Reshaping a minibinder against a DinB-like protein

A tyrosine sits partway along one helix of this target, a bacterial DinB-like domain-containing protein, with little more than alanine and glycine for immediate company on the next turn. Its ring lay in the midst of the surface covered by a 73-residue helical minibinder. The structures and binding effects described here were all predicted by computer, and none is an experimental finding.

The target: MTGTPPAVTVSLLTQMLREAFDGPPGPWTYFTDTSPGTGVFGTISGLSAADASHKGGPGHTTIAGHVHHLTSSVALSIRGLRGESTSRDRSRSWTVSAVDDAAWAALRARLRDEYERLLVAVETHAVWDEDALGVAIGAITHTAYHLGAIRQRLPAHRAGAPNR

The starting binder: GEIEEEYIEDFRPYFKALRSILKKFPNNEAVKRVVKFAIDLKGEEAGYNLEIGSDLPNFLLKLLDYFKEELGI

Computed backbone of the complex, before any changes:
Amino acid sequence: MTGTPPAVTVSLLTQMLREAFDGPPGPWTYFTDTSPGTGVFGTISGLSAADASHKGGPGHTTIAGHVHHLTSSVALSIRGLRGESTSRDRSRSWTVSAVDDAAWAALRARLRDEYERLLVAVETHAVWDEDALGVAIGAITHTAYHLGAIRQRLPAHRAGAPNR
Amino acid sequence: GEIEEEYIEDFRPYFKALRSILKKFPNNEAVKRVVKFAIDLKGEEAGYNLEIGSDLPNFLLKLLDYFKEELGI
Repeated sequence: MTGTPPAVTVSLLTQMLREAFDGPPGPWTYFTDTSPGTGVFGTISGLSAADASHKGGPGHTTIAGHVHHLTSSVALSIRGLRGESTSRDRSRSWTVSAVDDAAWAALRARLRDEYERLLVAVETHAVWDEDALGVAIGAITHTAYHLGAIRQRLPAHRAGAPNR
Repeated sequence: GEIEEEYIEDFRPYFKALRSILKKFPNNEAVKRVVKFAIDLKGEEAGYNLEIGSDLPNFLLKLLDYFKEELGI
């Protein structure tokens, strides 16, 4: 596989990553709903630790659990982009369920830190082969999936939120 | 059984993300393989989540199949 992809491709990947996490910068979207703040951070904005710890939807996972899992997956994506050997079973990071206020704040901060590091990693990655492209596309789509899972577990008063 | 429309609506951003990538790189076989691989990895995660009794009922597997069919991959 050849080396550097066109600059347009890298810009597209970073635009989609930013939309997945921060939401669209304006009324046009690649895949989120049209309202501002429909990315992961906007969707979890204003949720209490109790909201994040509430079991909704099928199974036993919580919004906090999905945020922790997503954080772990982003960290693995950064390592994967660097060519480091990573675990194929990204779902093993399901050990978080209920959180207090401090833990919830820490989880959100950790996710933002890892997301920003992933953006830098994508923006500065020199050799774009199929594996690197797969990591970046995987991170975008994996985040969009967990956005859906988080939305499924939002408390009833948030069920009509901008993203829905 | 069929996938509940409520679940499809919740995962609309996921479907649209996959579709947007495919549309931006039309007729690109490498991109098609990468998108299919991303979906297949999610299916592997579903198998693991079933093993641990987690939040991943059969609807995820059916949802992934539905999306692959709708995307033509």

That tyrosine is Tyr145. The binder's first helix ran from the target's Gln152, past Tyr145, Thr141 and the loop residue Phe31, to Leu12. Its second helix reached Glu130, Ile137 and His142, and its third met Pro58 and Arg153. A script chose the swaps, making each on the best design so far, the incumbent.

E44R went into the log with lower predicted affinity. Glu44, on the binder's second helix, had no lasting contact with the target, and the arginine only grazed the target's Arg90. Bringing like charges together may have contributed. The starting design remained the incumbent.

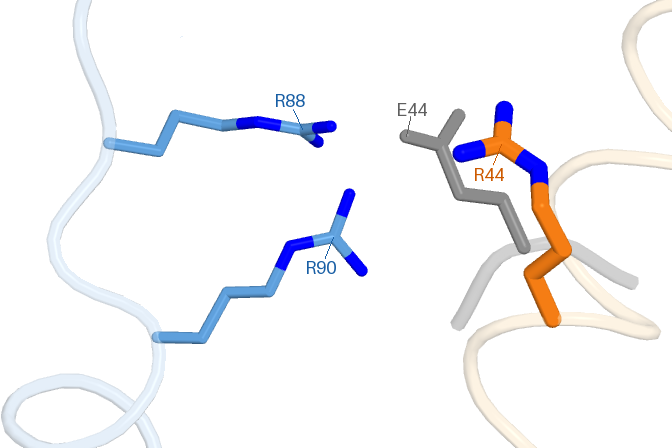
E44R near the target's Arg88 and Arg90, with the old side chain gray, the new one orange and target residues blue. Dashes in these pictures mark polar contacts in a single prediction; the discussion ignores those that don't recur across predictions.

The modeling suggested that E44Y loosened binding greatly. The tyrosine mutant could not be placed reliably on the target, and since Glu44 had no firm contact to lose, the contacts did not explain the drop.

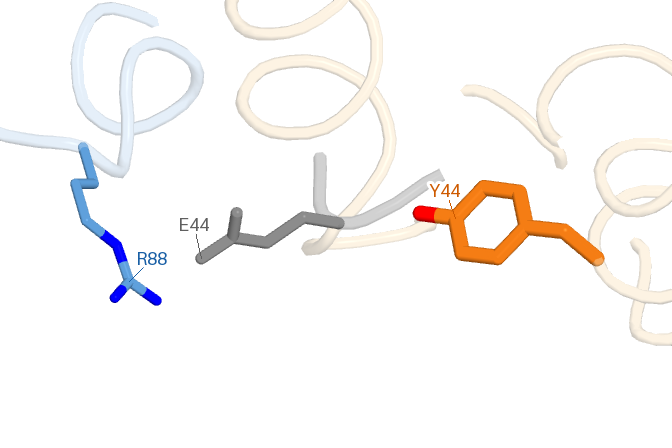
E44Y laid onto the earlier design's pose, with the target's Arg88.

With L18F in place, the binder was predicted to fall far short of the incumbent. Leu18, on the first helix, had rested against the target's Thr141, and the mutant had no dependable pose. A rigid ring may have been too bulky for the space the leucine filled.

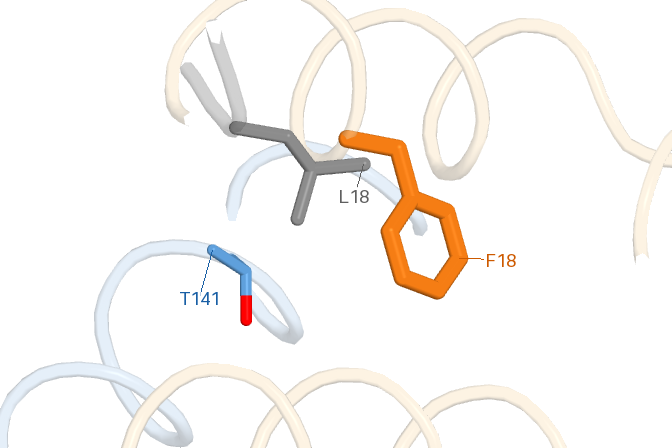
L18F laid onto the earlier design's pose, with the target's Thr141.

Our model suggested that E45D badly hindered recognition of the target. Glu45, on the second helix, had only brushed the target's His69 and His142, yet the mutant's placement became uncertain. Aspartate keeps the charge but has less reach and is less comfortable in a helix, and either could have mattered.

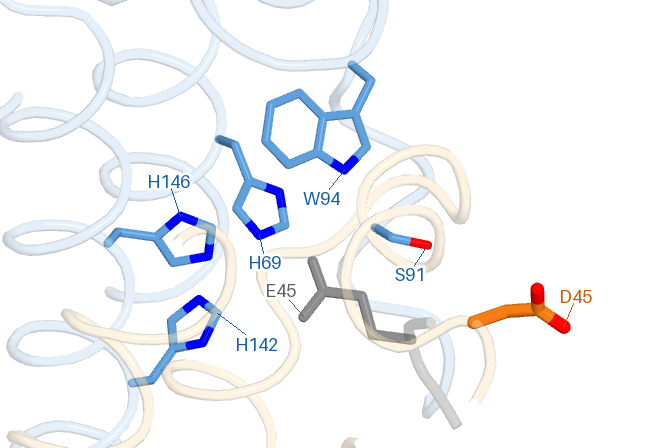
E45D laid onto the earlier design's pose, with target residues including His69, His142 and His146.

Honestly, the A17N mutant looked like a big step backward in the predictions. The methyl of Ala17, on the first helix, had sat against the target's Phe31, and no trustworthy complex emerged with asparagine. A larger, polar group was probably a poor fit beside that ring.

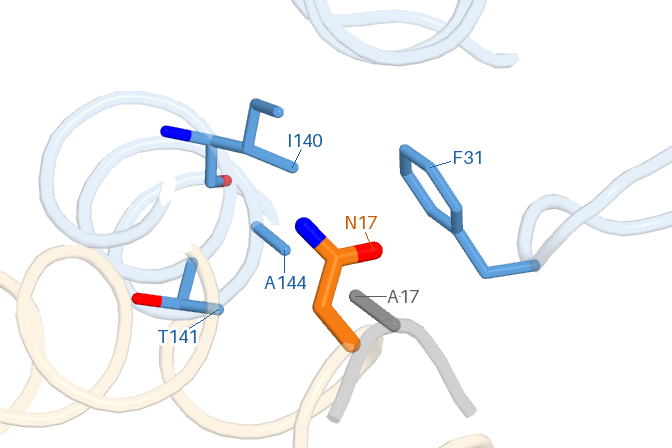
A17N laid onto the earlier design's pose, with the target's Phe31, Ile140, Thr141 and Ala144.

For E45W, computed affinity worsened. The tryptophan gave up the glutamate's light touch on the target's His69 and His142 and found no regular partner. With both a shorter acid and a large aromatic faring worse, the position seemed to favor glutamate's combination of length and charge.

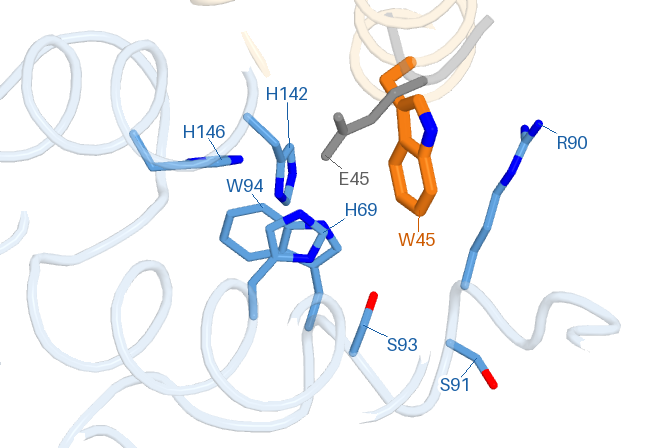
E45W with target residues including His69, Trp94 and His142.

The model indicated that K16V made binding much looser. The binder's Lys16 had lain against the target's Phe31, and the valine mutant settled into no convincing pose. Lysine's long carbon stem can cover an aromatic ring, whereas valine is short and less suited to a helix, which may explain the loss.

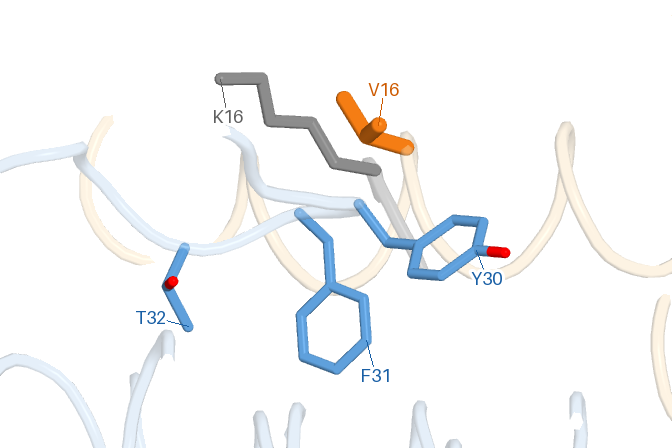
K16V with the target's Tyr30, Phe31 and Thr32.

Carrying F11W, the binder underperformed the incumbent by a wide predicted margin. Phe11, on the first helix, had nestled among the target's Tyr145, Gly148, Ala149 and Gln152. The mutant could not be docked with confidence, perhaps because the larger ring system overfilled that spot.

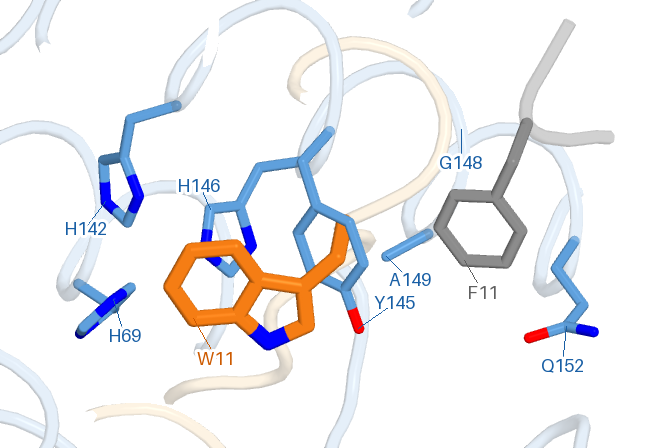
F11W laid onto the earlier design's pose, with target residues including Tyr145, Gly148, Ala149 and Gln152.

Our model suggested that L41E enhanced recognition. Neither leucine nor glutamate at this second-helix position held a persistent contact with the target, so the contacts offered no direct explanation. An acid may simply have suited the neighborhood of the target's Arg88 better. This mutant became the incumbent.

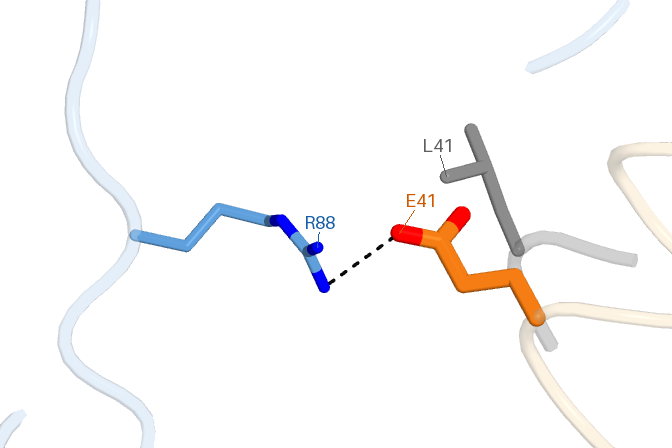
L41E with the target's Arg88.

The E6K mutant, frankly, looked like a predicted improvement. Glu6, early in the first helix, had stayed clear of the target, while the lysine just reached the target's Arg151 and Gln152. Elsewhere, the binder's Glu9 gained a backbone hydrogen bond to Arg151, Asp10 gained a hydrogen bond to Gln152, and Lys24 met the target's Tyr30. The benefit may have been indirect, with the acid-rich helix seating better. E6K joined L41E in the incumbent.

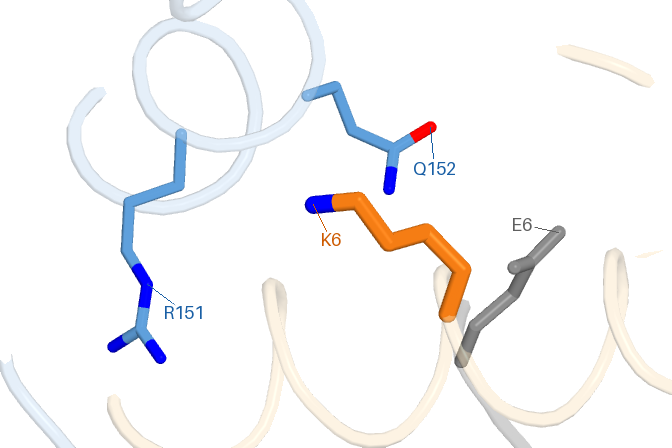
E6K with the target's Arg151 and Gln152.

A38L was logged with a steep fall in predicted affinity. Ala38, on the second helix, had skimmed the target's Thr141, and the leucine pressed against Gly138. The new contact probably reflected crowding, since a glycine lets a partner helix come close and leaves little room for a large side chain.

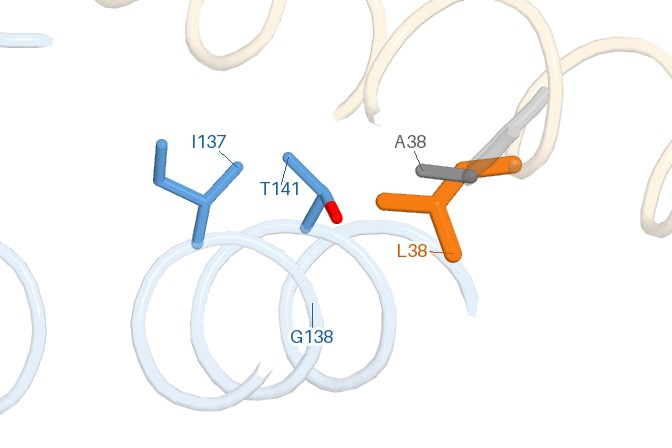
A38L with the target's Ile137, Gly138 and Thr141.

The modeled complex suggested that K42Y loosened binding. Lys42, on the second helix, had hydrogen-bonded to the target's His142 and His146 while leaning on His142 and Tyr145. Tyrosine kept the packing and bonded to the backbone of His142, but lost His146. The binder's Asp10 picked up a backbone hydrogen bond to Arg151, apparently not enough to compensate. A flexible amine seemed the better partner for the histidines.

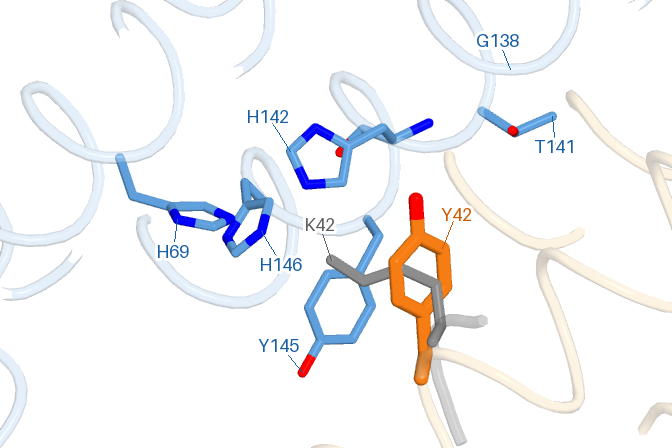
K42Y with target residues including His142, Tyr145 and His146.

With R33N in place, the binder roughly matched the incumbent in the predictions. Arg33, on the second helix, had formed a salt bridge with the target's Glu130, and asparagine replaced it with nothing lasting. The bridge seemed to be worth little, as is common for exposed charge pairs. The swap was not kept.

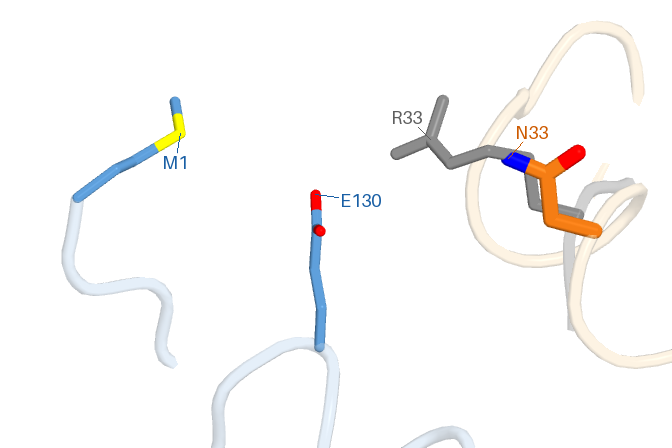
R33N with the target's Met1 and Glu130.

Our model suggested that E44I hardly affected recognition. In the incumbent, the binder's Glu44 by now formed a salt bridge with the target's Arg90, and Glu41 formed one with Arg88. The mutant lost both at no clear cost, so it was set aside as no gain. The earlier arginine and tyrosine swaps, though made on the starting design, may therefore have suffered more from what they added than from removing the acid.

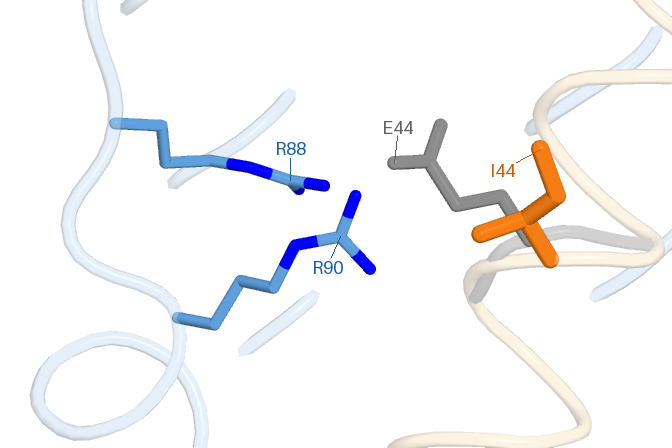
E44I with the target's Arg88 and Arg90.

Honestly, the F11I mutant looked like a step backward in the model. Isoleucine held on to the target's Tyr145 but let go of Gly148, Ala149 and Gln152. The binder's Glu9 and Asp10 also lost their hold on Arg151, including a salt bridge from Asp10. Taken with the tryptophan result, this suggested a site sized for phenylalanine.

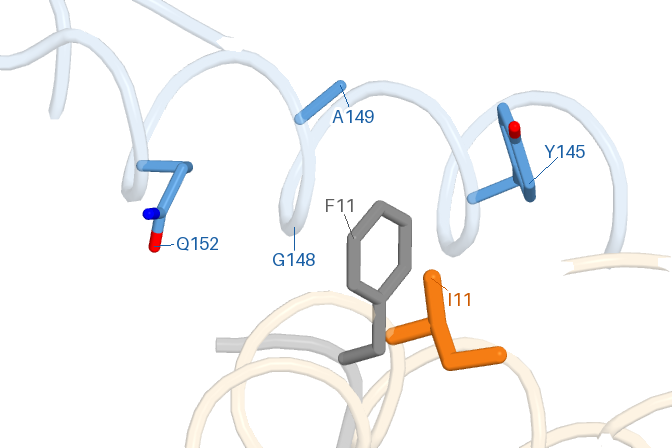
F11I with the target's Tyr145, Gly148, Ala149 and Gln152.

For A38V, predicted affinity went down. Valine made only glancing contact with the target's Gly138 and Thr141. Although the binder's Asp10 gained contact with Gly148, Glu9 lost its hydrogen bond to Arg151, Glu41 its bridge to Arg88, and Lys42 its packing against His142. As with leucine, extra bulk appeared to disturb a close fit, though less severely.

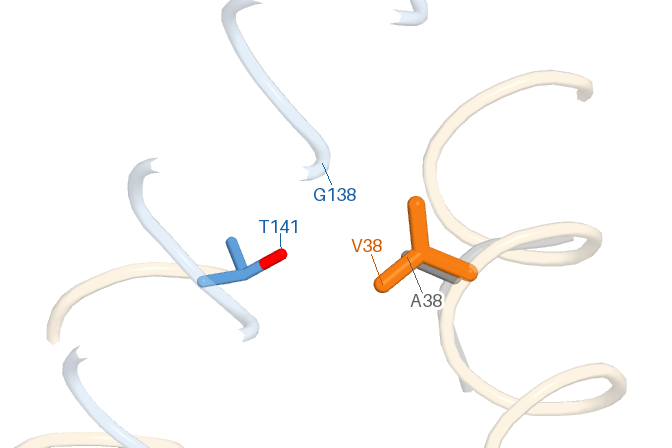
A38V with the target's Gly138 and Thr141.

The modeling suggested that V31H weakened binding sharply. Val31, on the binder's second helix, had made hydrophobic contact with the target's Ile137, and the mutant yielded no credible pose. A larger, polar ring was probably unwelcome against that greasy surface.

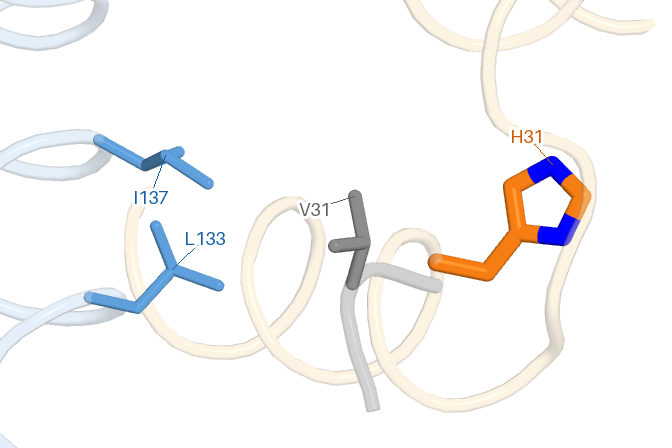
V31H laid onto the earlier design's pose, with the target's Leu133 and Ile137.

With L18F in place again, now alongside E6K/L41E, the binder was predicted to trail the incumbent badly. Once more, trading the leucine that rested on the target's Thr141 for a ring left the pose unresolved. The repeat strengthened the inference that space here was tight.

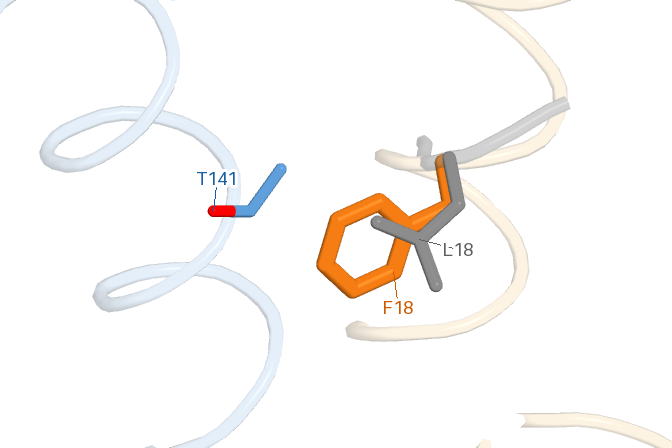
L18F laid onto the earlier design's pose, beside the target's Thr141.

Our model suggested that P13L enhanced recognition. Pro13, within the first helix, had touched the target's Phe31, Leu147 and Arg151. Leucine left Phe31, kept the others, and reached Thr32, Ala144 and Gly148. The pose shifted too: the binder's Lys6 and Tyr7 met the target's Pro58, Glu9 took over from Tyr7 against Gln152, and Glu9 and Asp10 gave up contacts with Arg151. Leucine probably filled the largely nonpolar patch better, and removing a proline may also have steadied the helix. The swap was kept.

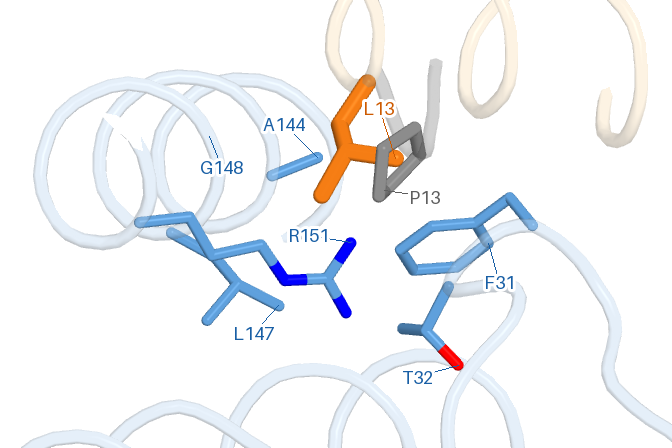
P13L with the target's Phe31, Thr32, Ala144, Leu147, Gly148 and Arg151.

The best design overall was E6K/P13L/L41E, predicted to bind far better than the starting design, and with a confidently modeled interface.

Its sequence: GEIEEKYIEDFRLYFKALRSILKKFPNNEAVKRVVKFAIDEKGEEAGYNLEIGSDLPNFLLKLLDYFKEELGI

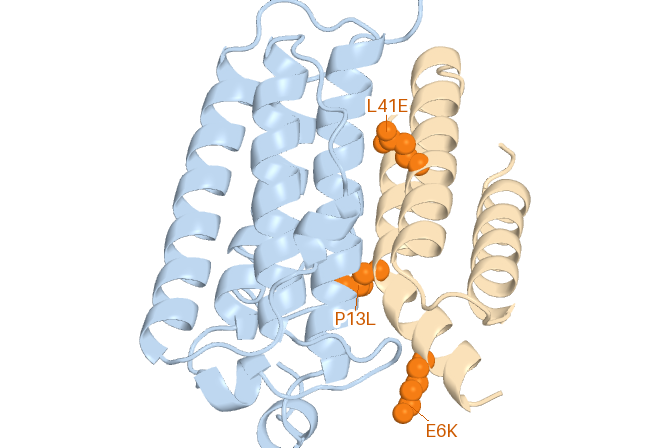
The whole final complex, with the target pale blue, the binder pale orange and the side chains that differ from the start as orange spheres.

The predictions favored a binder whose first helix fitted closely along the target from Ile137 to Gln152 and against the Phe31 loop. On the binder, that meant phenylalanine at 11 against Tyr145, leucine at 13 by Ala144, Leu147 and Gly148, a long lysine at 16 and a small alanine at 17 against Phe31, and leucine at 18 on Thr141. The binder's Asp10, Tyr14, Ile21 and Val34 also lay in the final interface, but were never varied.

On the second helix, the predictions favored a compact hydrophobe at 31, alanine at 38, lysine at 42 by Tyr145 and glutamate at 45. At the margins they preferred lysine at 6 and glutamate at 41, while the salt bridges from 33 and 44 looked dispensable. The things to avoid were extra bulk at 11, 18 and 38, larger polar groups at 17 and 31, shorter side chains at 11, 16 and 45, tyrosine at 42, tryptophan at 45, and arginine or tyrosine at 44.